The target is an EAL domain-containing protein from Enterobacteriaceae.

Target sequence: MWYAFLLGGMSGTFVGLLCYYLMSVRMRPGREIMTAIKREQFYVVYQPVVDTQALRVTGLEVLLRWRHPVAGEIPPDAFINFAEAQKMIVPLTQHLFELIARDAAELEKVLPVGVKFGINIAPAHLHSESFKADIQKLLTSVNACPHTISRLCWKLPSAIC

Starting minibinder sequence: SNFEVPLEIVVRNGRPVIILTVTVDGEVRILEATVGDAEEGKRKLQMMVELHFRVRRELEAAQ

Predicted starting complex, target first:
Amino acid sequence: MWYAFLLGGMSGTFVGLLCYYLMSVRMRPGREIMTAIKREQFYVVYQPVVDTQALRVTGLEVLLRWRHPVAGEIPPDAFINFAEAQKMIVPLTQHLFELIARDAAELEKVLPVGVKFGINIAPAHLHSESFKADIQKLLTSVNACPHTISRLCWKLPSAIC
Amino acid sequence: SNFEVPLEIVVRNGRPVIILTVTVDGEVRILEATVGDAEEGKRKLQMMVELHFRVRRELEAAQ
């Protein structure tokens, strides 16, 4: 009897904490992205770009991913639009650069020399006061791996043009 | 010409992992290769790129 009460109490507490957490995020827009950054819920996926004549990897497309502990994988379109609406694109992109810098040494183990990194730049970041400093910090970090990362290629979303 | 391959590289638990996702006759198959040695890692990436294009060629020929 008491162990059925304990199981019910634990389940109710979990649901109550989840609901409280979700409501707190709704009441303070932008806090969900900052929490995900602090809790290491973002990671980077690198998609090879191949010269189809040589079948050689010439570049990587850099893609941000969000694995939420409860909701699972959150679609990039959903969380990028959410981050834009909440003016969180700059902190999120700064975090992306930190993740790339952490990955760089391990990526060297699989990449040929001279690979170009394709990084999507949001207009809000491009126009921010921190943009030059953020780029320089990334370049300094990845230049510690000189054999692999030879170029950063910046892409604007097509909807901006 | 350049082409984005449906290969993914992630750094997981401090190691690079190469992931190839292939759909054959509506059935999804996932091939993962964890990389420990840089010489082997570069060869594995090249082999998985070549595998992707070989499978794609065979699927196109069957249509």
């Amino acid at each position: 009897m008491w162990y059925a009460f304990l199981l019910g109490g634990m389940s109710g507490t979990f649901v109550g904490l989840l609901c409280y957490y979700l409501m707190s995020v709704r009441m303070r827009p932008g806090r969900e992205i900052m929490t995900a950054i602090k809790r290491e819920q973002f990671y980077v996926v690198y998609q090879p770009v191949v010269d189809t004549q040589a079948l050689r990897v010439t570049g990587l497309e850099v893609l941000l991913r969000w694995r939420h502990p409860v909701a699972g994988e959150i679609p990039p379109d959903a969380f990028i639009n959410f981050a834009e609406a909440q003016k969180m694109i700059v902190p999120l992109t700064q975090h992306l650069f930190e993740l790339i810098a952490r990955d760089a040494a391990e990526l060297e183990k699989v990449l040929p020399v001279g690979v170009k990194f394709g990084i999507n730049i949001a207009p809000a970041h491009l126009h921010s006061e921190s943009f030059k400093a953020d780029i320089q910090k990334l370049l300094t970090s990845v230049n510690a791996c000189p054999h692999t990362i030879s170029r950063l290629c910046w892409k604007l979303p097509s909807a901006i043009c | 010409s350049n082409f984005e391959v449906p290969l993914e590289i992630v750094v997981r638990n401090g190691r690079p992992v190469i992931i190839l996702t292939v759909t054959v006759d509506g059935e999804v198959r996932i091939l993962e290769a964890t990389v420990g040695d840089a010489e082997e890692g570069k060869r594995k990436l090249q082999m998985m790129v070549e595998l992707h294009f070989r499978v794609r060629r065979e699927l196109e020929a069957a249509q």

Nothing here was measured in a binding experiment: the structures and outcomes all come from a structure prediction model.

Q: The starting binder is the first template, the best design so far against which each new one is compared. What do Ile9→Ala in its first strand and Glu50→Val in its helix do?

A: The design is predicted to bind much more weakly and cannot be placed reliably on the target. Ile9 made a backbone hydrogen bond with target Tyr46 and packed against target Val110, while Glu50 only grazed target Leu55. Losing isoleucine's hydrophobic bulk is the likelier cause, though neither mutation is tested alone.

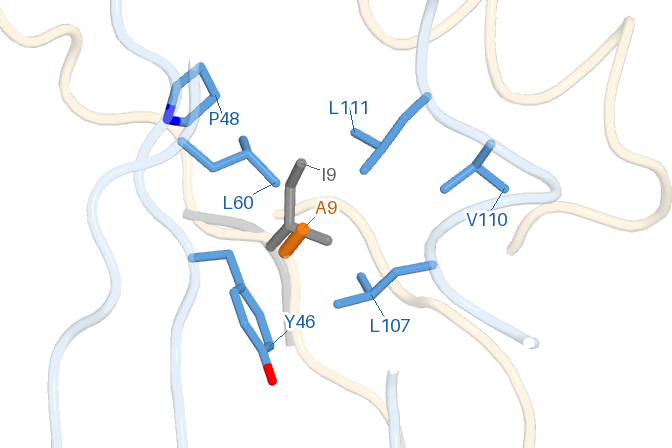
Ile9→Ala near target Tyr46, Pro48 and Val110, with the old side chain gray, the new one orange and target residues blue. Dashes in these pictures mark polar contacts in a single prediction; only those that persist from model to model count as bonds in the text.

Q: What about Val35→Glu in a loop, with Phe53→Ser in the helix?

A: Predicted binding is far weaker, again with no dependable pose. Val35 lay against target Val110, and Phe53 covered target Val50, Thr52 and Leu55. Both mutations put polar groups on largely nonpolar surfaces, so either could be responsible.

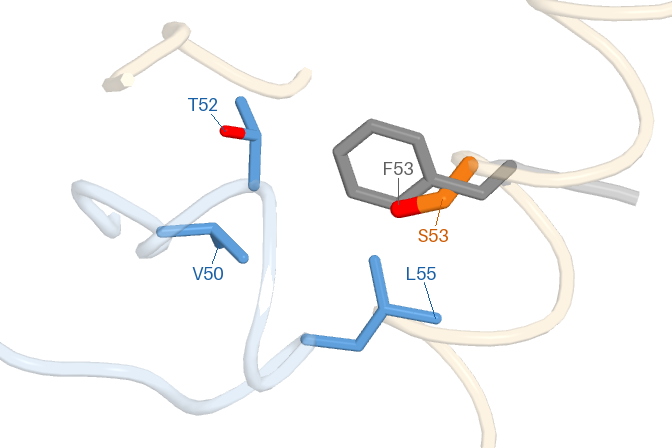
Phe53→Ser with target Val50, Thr52 and Leu55.

Q: How does Phe3→Met, in the first strand, fare?

A: It is predicted to bind more tightly and becomes the template. Methionine keeps the backbone hydrogen bond with target Val50 and the packing on target Thr52, while binder Val5 gains packing against target Pro48. A flexible side chain may let the strand settle more closely than a rigid ring does.

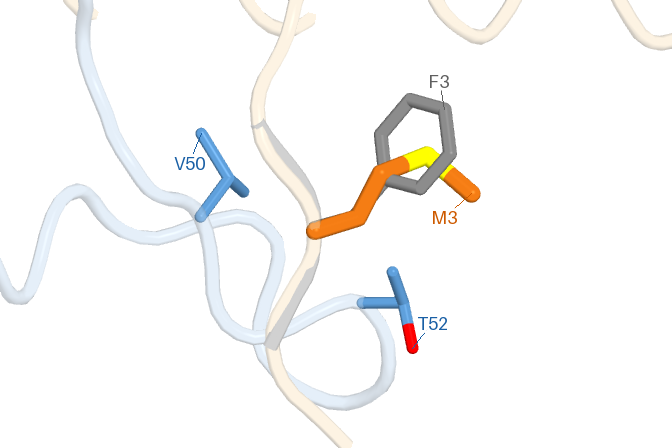
Phe3→Met with target Val50 and Thr52.

Q: What follows from Ser1→Ala at the N-terminus, together with Phe53→Leu?

A: Much weaker binding is predicted. Ala1 retains the backbone hydrogen bonds to target Thr52, but Leu53 reaches only target Leu55, giving up Val50 and Thr52. Binder Val5 also leaves target Pro48, and binder Lys42 loses its hydrogen bond to the backbone of target Glu108. New contacts from binder Lys42 and Arg57 evidently do not compensate. The lost ring is the main suspect, although it is not isolated.

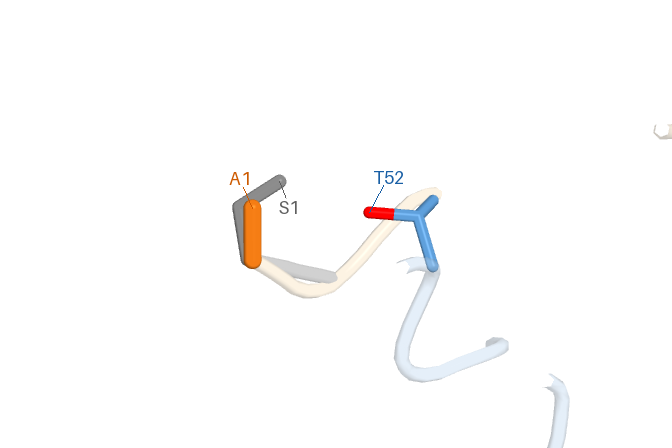
Ser1→Ala beside target Thr52.

Q: What is the effect of Ile9→Phe?

A: This design is predicted to bind far more weakly, and no convincing complex emerges. Isoleucine sat against target Val110 while its backbone paired with target Tyr46. Phenylalanine is also hydrophobic, so the trouble is probably size or shape. With the earlier alanine design, this suggests a closely fitted site.

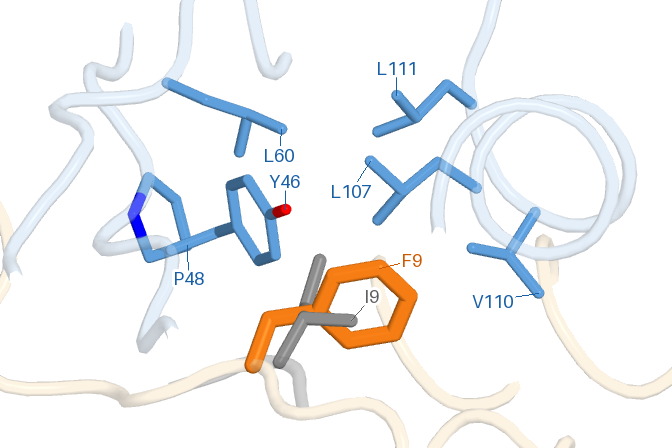
Ile9→Phe among target Tyr46, Pro48, Leu107 and Val110.

Q: What happens with Asn2→Asp in the N-terminal loop and Ala38→Leu in the helix?

A: The pair is predicted to bind more weakly. Asp2 keeps asparagine's packing on target Val49 and hydrogen bond to target Thr58, but brings a negative charge near target Asp51. Leu38 touches target Lys109 as alanine did, while binder Lys42 loses its bond to target Glu108. Either repulsion or crowding could explain the result.

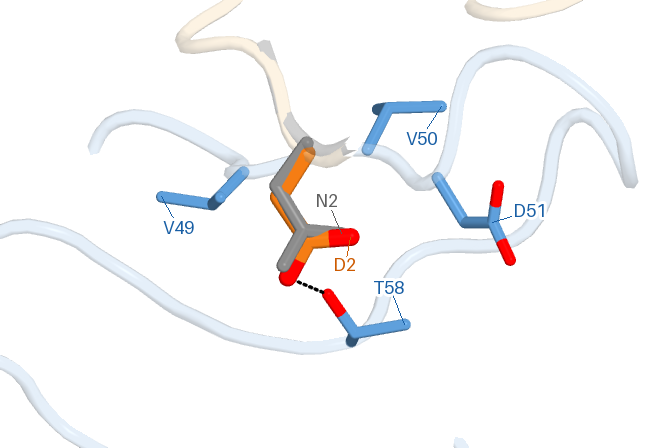
Asn2→Asp with target Val49, Asp51 and Thr58.

Q: How does the helix respond to Leu45→Arg?

A: Predicted binding drops sharply, leaving the binder without a reliable position. Leu45 packed on target Val57, and a long, charged side chain is probably costly to bury against that hydrophobic residue.

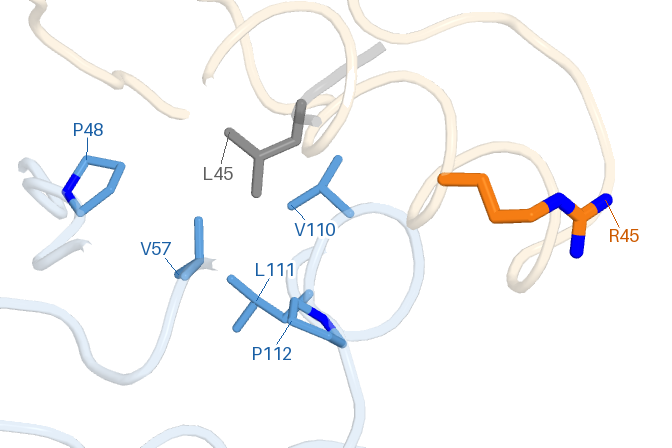
Leu45→Arg laid onto the template's pose, near target Pro48, Val57 and Leu111.

Q: What does Ser1→Lys do?

A: It is predicted to bind about as tightly as the template, which stays. Lysine makes the same backbone hydrogen bonds with target Thr52, so the side chain seems to matter little. That adds suspicion to Phe53→Leu in the earlier pair.

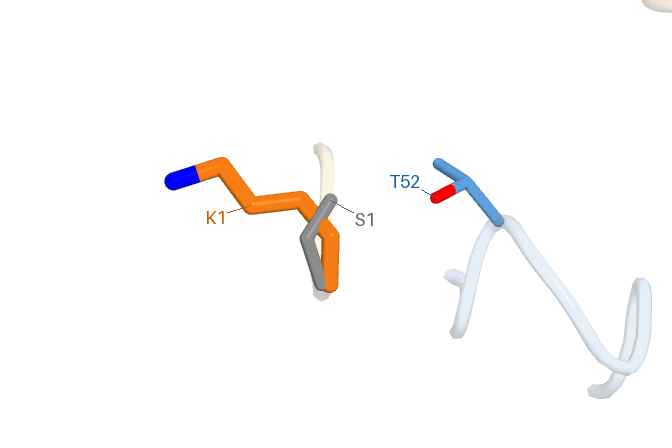
Ser1→Lys beside target Thr52.

Q: And Val49→Ala, in the binder's helix?

A: The design is predicted to bind much more weakly, with no trustworthy pose. Binder Val49 packed against target Val50. Removing two methyl groups probably leaves a gap between the helix and the target.

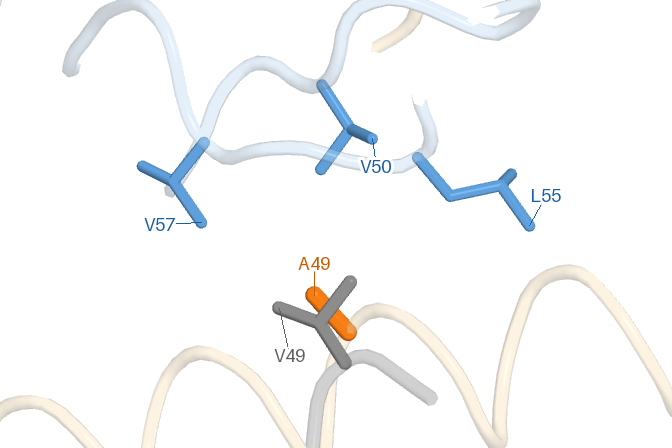
Val49→Ala facing target Val50, Leu55 and Val57.

Q: What comes of Val35→Ile?

A: Predicted binding is essentially unchanged, and the mutation is not kept. Isoleucine rests on target Val110 just as valine did, and its extra carbon finds no new partner.

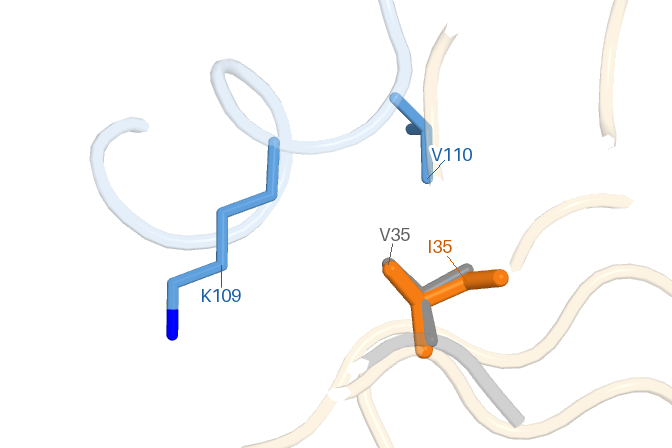
Val35→Ile near target Lys109 and Val110.

Q: How does Asn2→Asp behave on its own?

A: No appreciable change in binding is predicted, so the template stands. The contacts with target Val49 and Thr58 persist, and the nearby charge of target Asp51 appears tolerated. This points to Ala38→Leu as the cause of the earlier loss, perhaps because leucine crowds the helix against target Lys109.

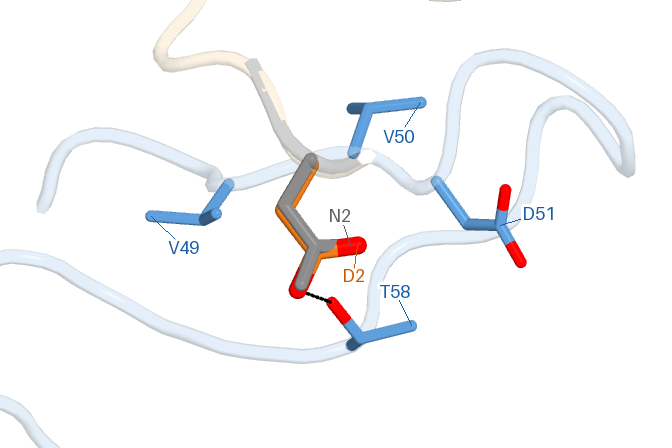
Asn2→Asp alongside target Val49, Asp51 and Thr58.

Q: What about Glu4→Lys in the first strand, with Gly36→Tyr in a loop?

A: This design is predicted to bind more tightly, and both mutations enter the template. Glu4 sat near the like charge of target Glu61, whereas Lys4 forms a salt bridge with it and also packs on target Gln47. Gly36 only brushed target Lys109, and Tyr36 makes no lasting contact. Turning repulsion into attraction is a plausible explanation, but the two mutations are not separated.

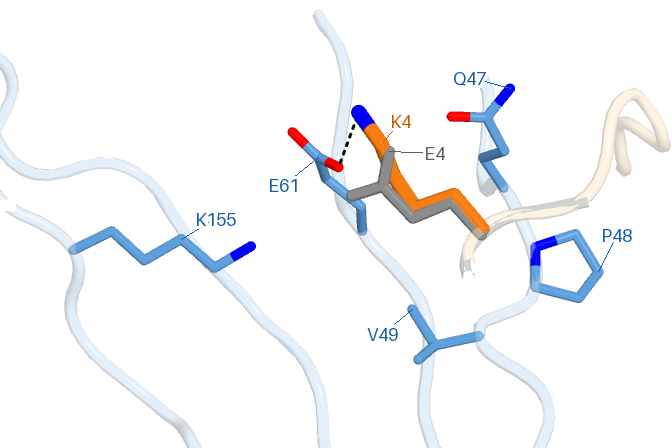
Glu4→Lys with target Gln47 and Glu61.

Q: What results from Asp25→Asn in a loop, combined with Phe53→Tyr?

A: Weaker binding is predicted. Binder residue 25 has no stable target contact in either form. Tyr53 keeps the packing on target Leu55 but loses Val50 and Thr52, making it the more likely cause.

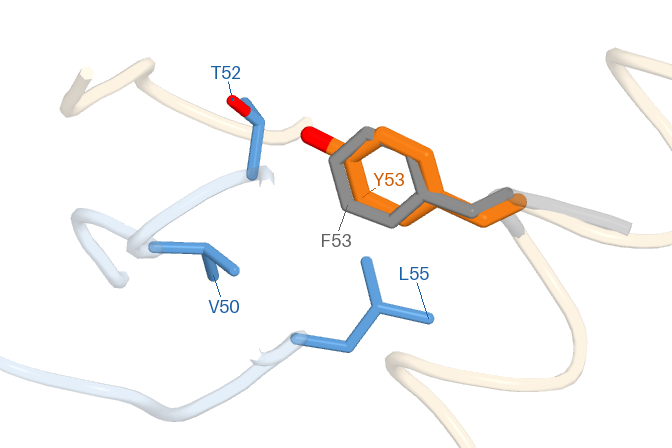
Phe53→Tyr with target Val50, Thr52 and Leu55.

Q: And Phe53→Tyr by itself?

A: It too is predicted to bind more weakly, so this mutation suffices for a loss. Again only target Leu55 stays in contact. The added hydroxyl may shift the ring away from target Val50 and Thr52. Since leucine also lost those partners, the site seems to favor phenylalanine's particular shape.

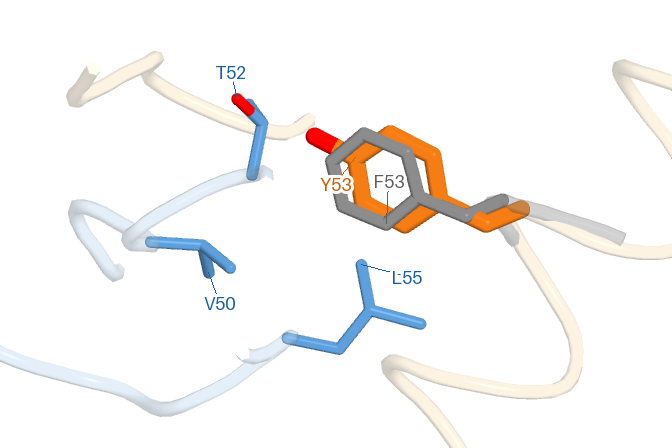
Phe53→Tyr, as a single mutation, near target Val50, Thr52 and Leu55.

Q: What does Leu45→Pro do?

A: The design is predicted to bind far more weakly, and its placement becomes uncertain. Proline is unlikely to reproduce leucine's packing on target Val57, and lacking a backbone NH, it tends to disrupt helices. As with arginine, a well-fitted hydrophobic side chain has probably been lost.

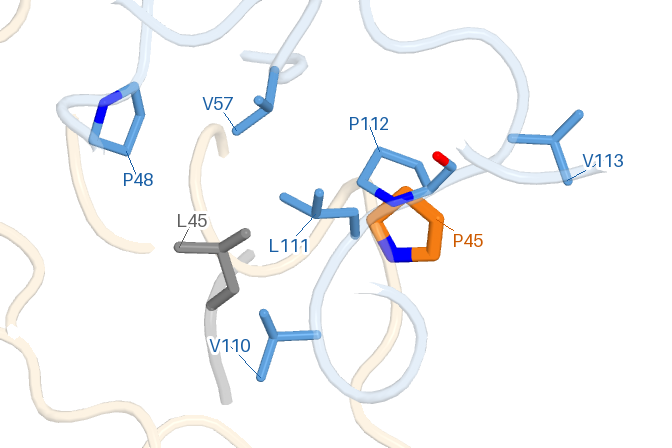
Leu45→Pro laid onto the template's pose, near target Pro48, Val57 and Leu111.

Q: How does Pro16→Arg, in the second strand, turn out?

A: A large loss of binding is predicted. Proline packed on target Glu106 and Val110. Arginine keeps the Val110 contact and forms a salt bridge with Glu106, but approaches the positive charge of target Lys109. Meanwhile binder Val10 leaves target Val45, and binder Lys42 loses target Glu108 and Leu111. One new salt bridge apparently cannot pay for disturbing the wider fit.

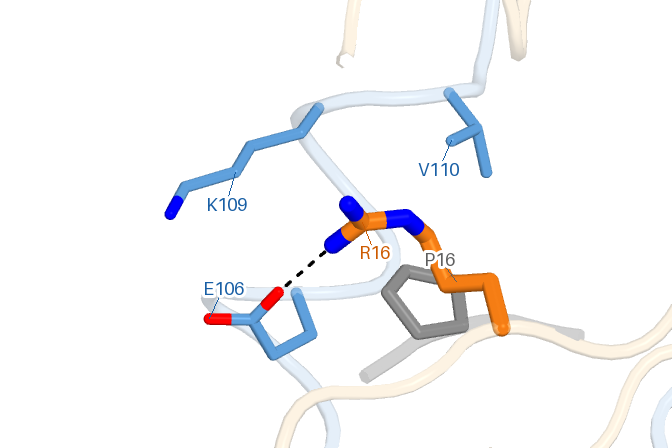
Pro16→Arg among target Glu106, Lys109 and Val110.

Q: What follows from Val10→Pro in the first strand and Gln46→Met in the helix?

A: They are predicted to make the binder hold more weakly. Pro10 still packs on target Val45, but Met46 cannot make glutamine's hydrogen bond to the backbone of target Leu55 and only skims that loop-adjacent stretch through Val57. Binder Glu50 gains packing on target Leu55, while binder Val5 and Lys42 lose contacts with target Pro48 and Glu108, respectively. The missing bond or proline's strain on the strand could each contribute.

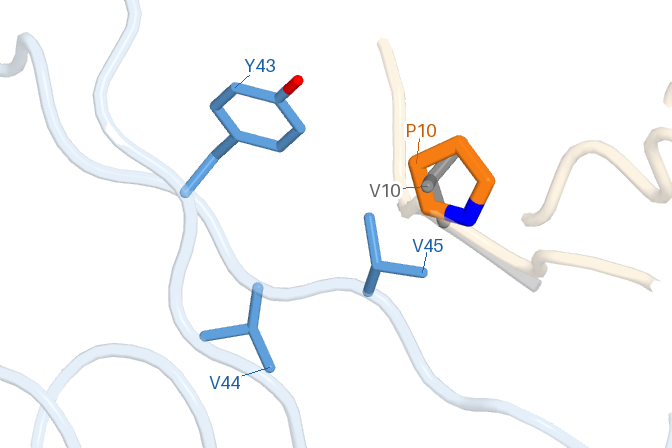
Val10→Pro near target Tyr43, Val44 and Val45.

Q: What is the effect of Pro6→Ile, in the first strand?

A: It is predicted to bind more tightly and becomes the template. Like proline, isoleucine hardly touches target Gln47, so direct contact does not explain the gain. Binder Glu8, however, now packs on and hydrogen bonds to Gln47, while binder Ser1 gives up its bonds to target Thr52. Isoleucine suits β-strands better than proline and may allow a more favorable backbone arrangement.

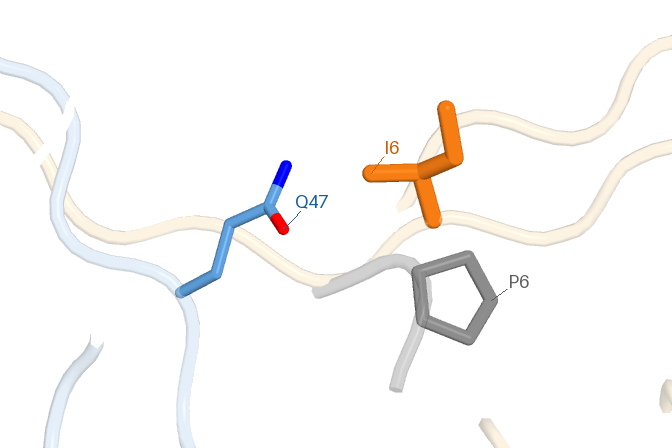
Pro6→Ile beside target Gln47.

Q: What happens when the helix carries Val49→Ile and Phe53→Tyr?

A: Predicted binding is about level with the template, which is retained. Tyr53 again touches only target Leu55, but Ile49 extends valine's packing on target Val50 to Leu55 and Val57. That may offset the tyrosine's cost, although Val49→Ile is not tested alone and the template has changed since the earlier tyrosine designs.

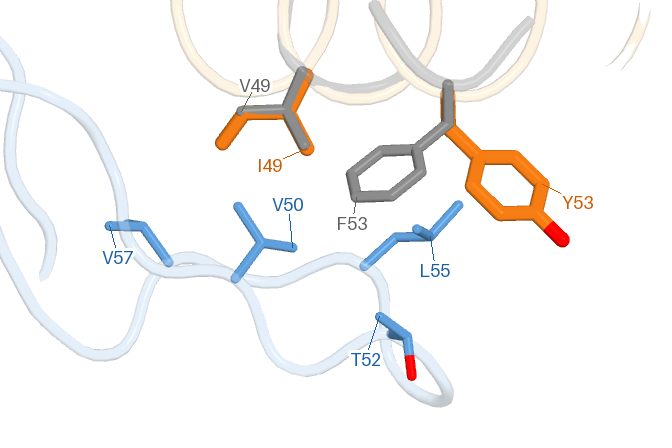
Val49→Ile and Phe53→Tyr with target Val50, Thr52, Leu55 and Val57.

The best design overall carries Phe3→Met, Glu4→Lys, Pro6→Ile and Gly36→Tyr. It has a confidently modelled interface and is predicted to bind much more tightly than the starting binder.

Final sequence: SNMKVILEIVVRNGRPVIILTVTVDGEVRILEATVYDAEEGKRKLQMMVELHFRVRRELEAAQ

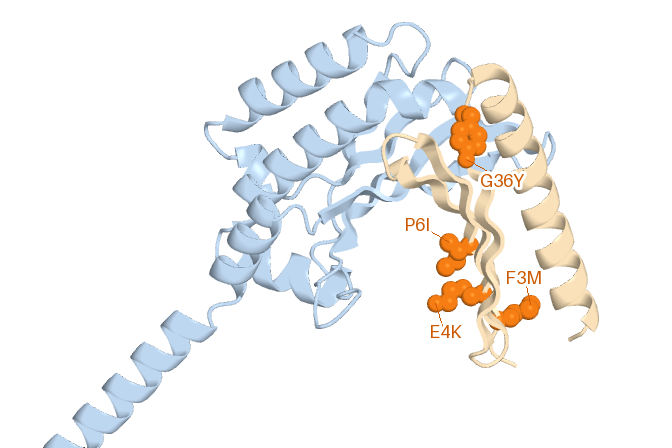
The whole final complex, with the target pale blue, the binder pale orange and side chains that differ from the start as orange spheres.

Against this target, the predictions favor a binder strand paired with the target's strand, backed by a helix with closely fitted hydrophobic side chains. Binder Ile9 bonds to the backbone of target Tyr46 and packs on target Pro48 and Val110. Around it, binder Leu7, Val10 and Val11 supply nonpolar packing, and Glu8 meets target Gln47 and Arg65. Binder Pro16 and a valine or isoleucine at 35 cover target Val110.

Along the binder's helix, the predictions favor a small residue at 38, leucine at 45, at least valine's bulk at 49 and phenylalanine at 53, the last three covering target Val57, Val50, Thr52 and Leu55. Binder Lys42 and Gln46 add hydrogen bonds to the target's backbone.

The predicted gains come with methionine at binder position 3, isoleucine at 6, and lysine at 4 paired with tyrosine at 36, although none of these is a firm contact in the final model. Positions 1 and 2 appear tolerant. The changes to avoid are shrinking or greatly enlarging Ile9, trimming Val49, replacing Phe53, putting charge or proline at 45, and trading the compact packing of Pro16 for a salt bridge.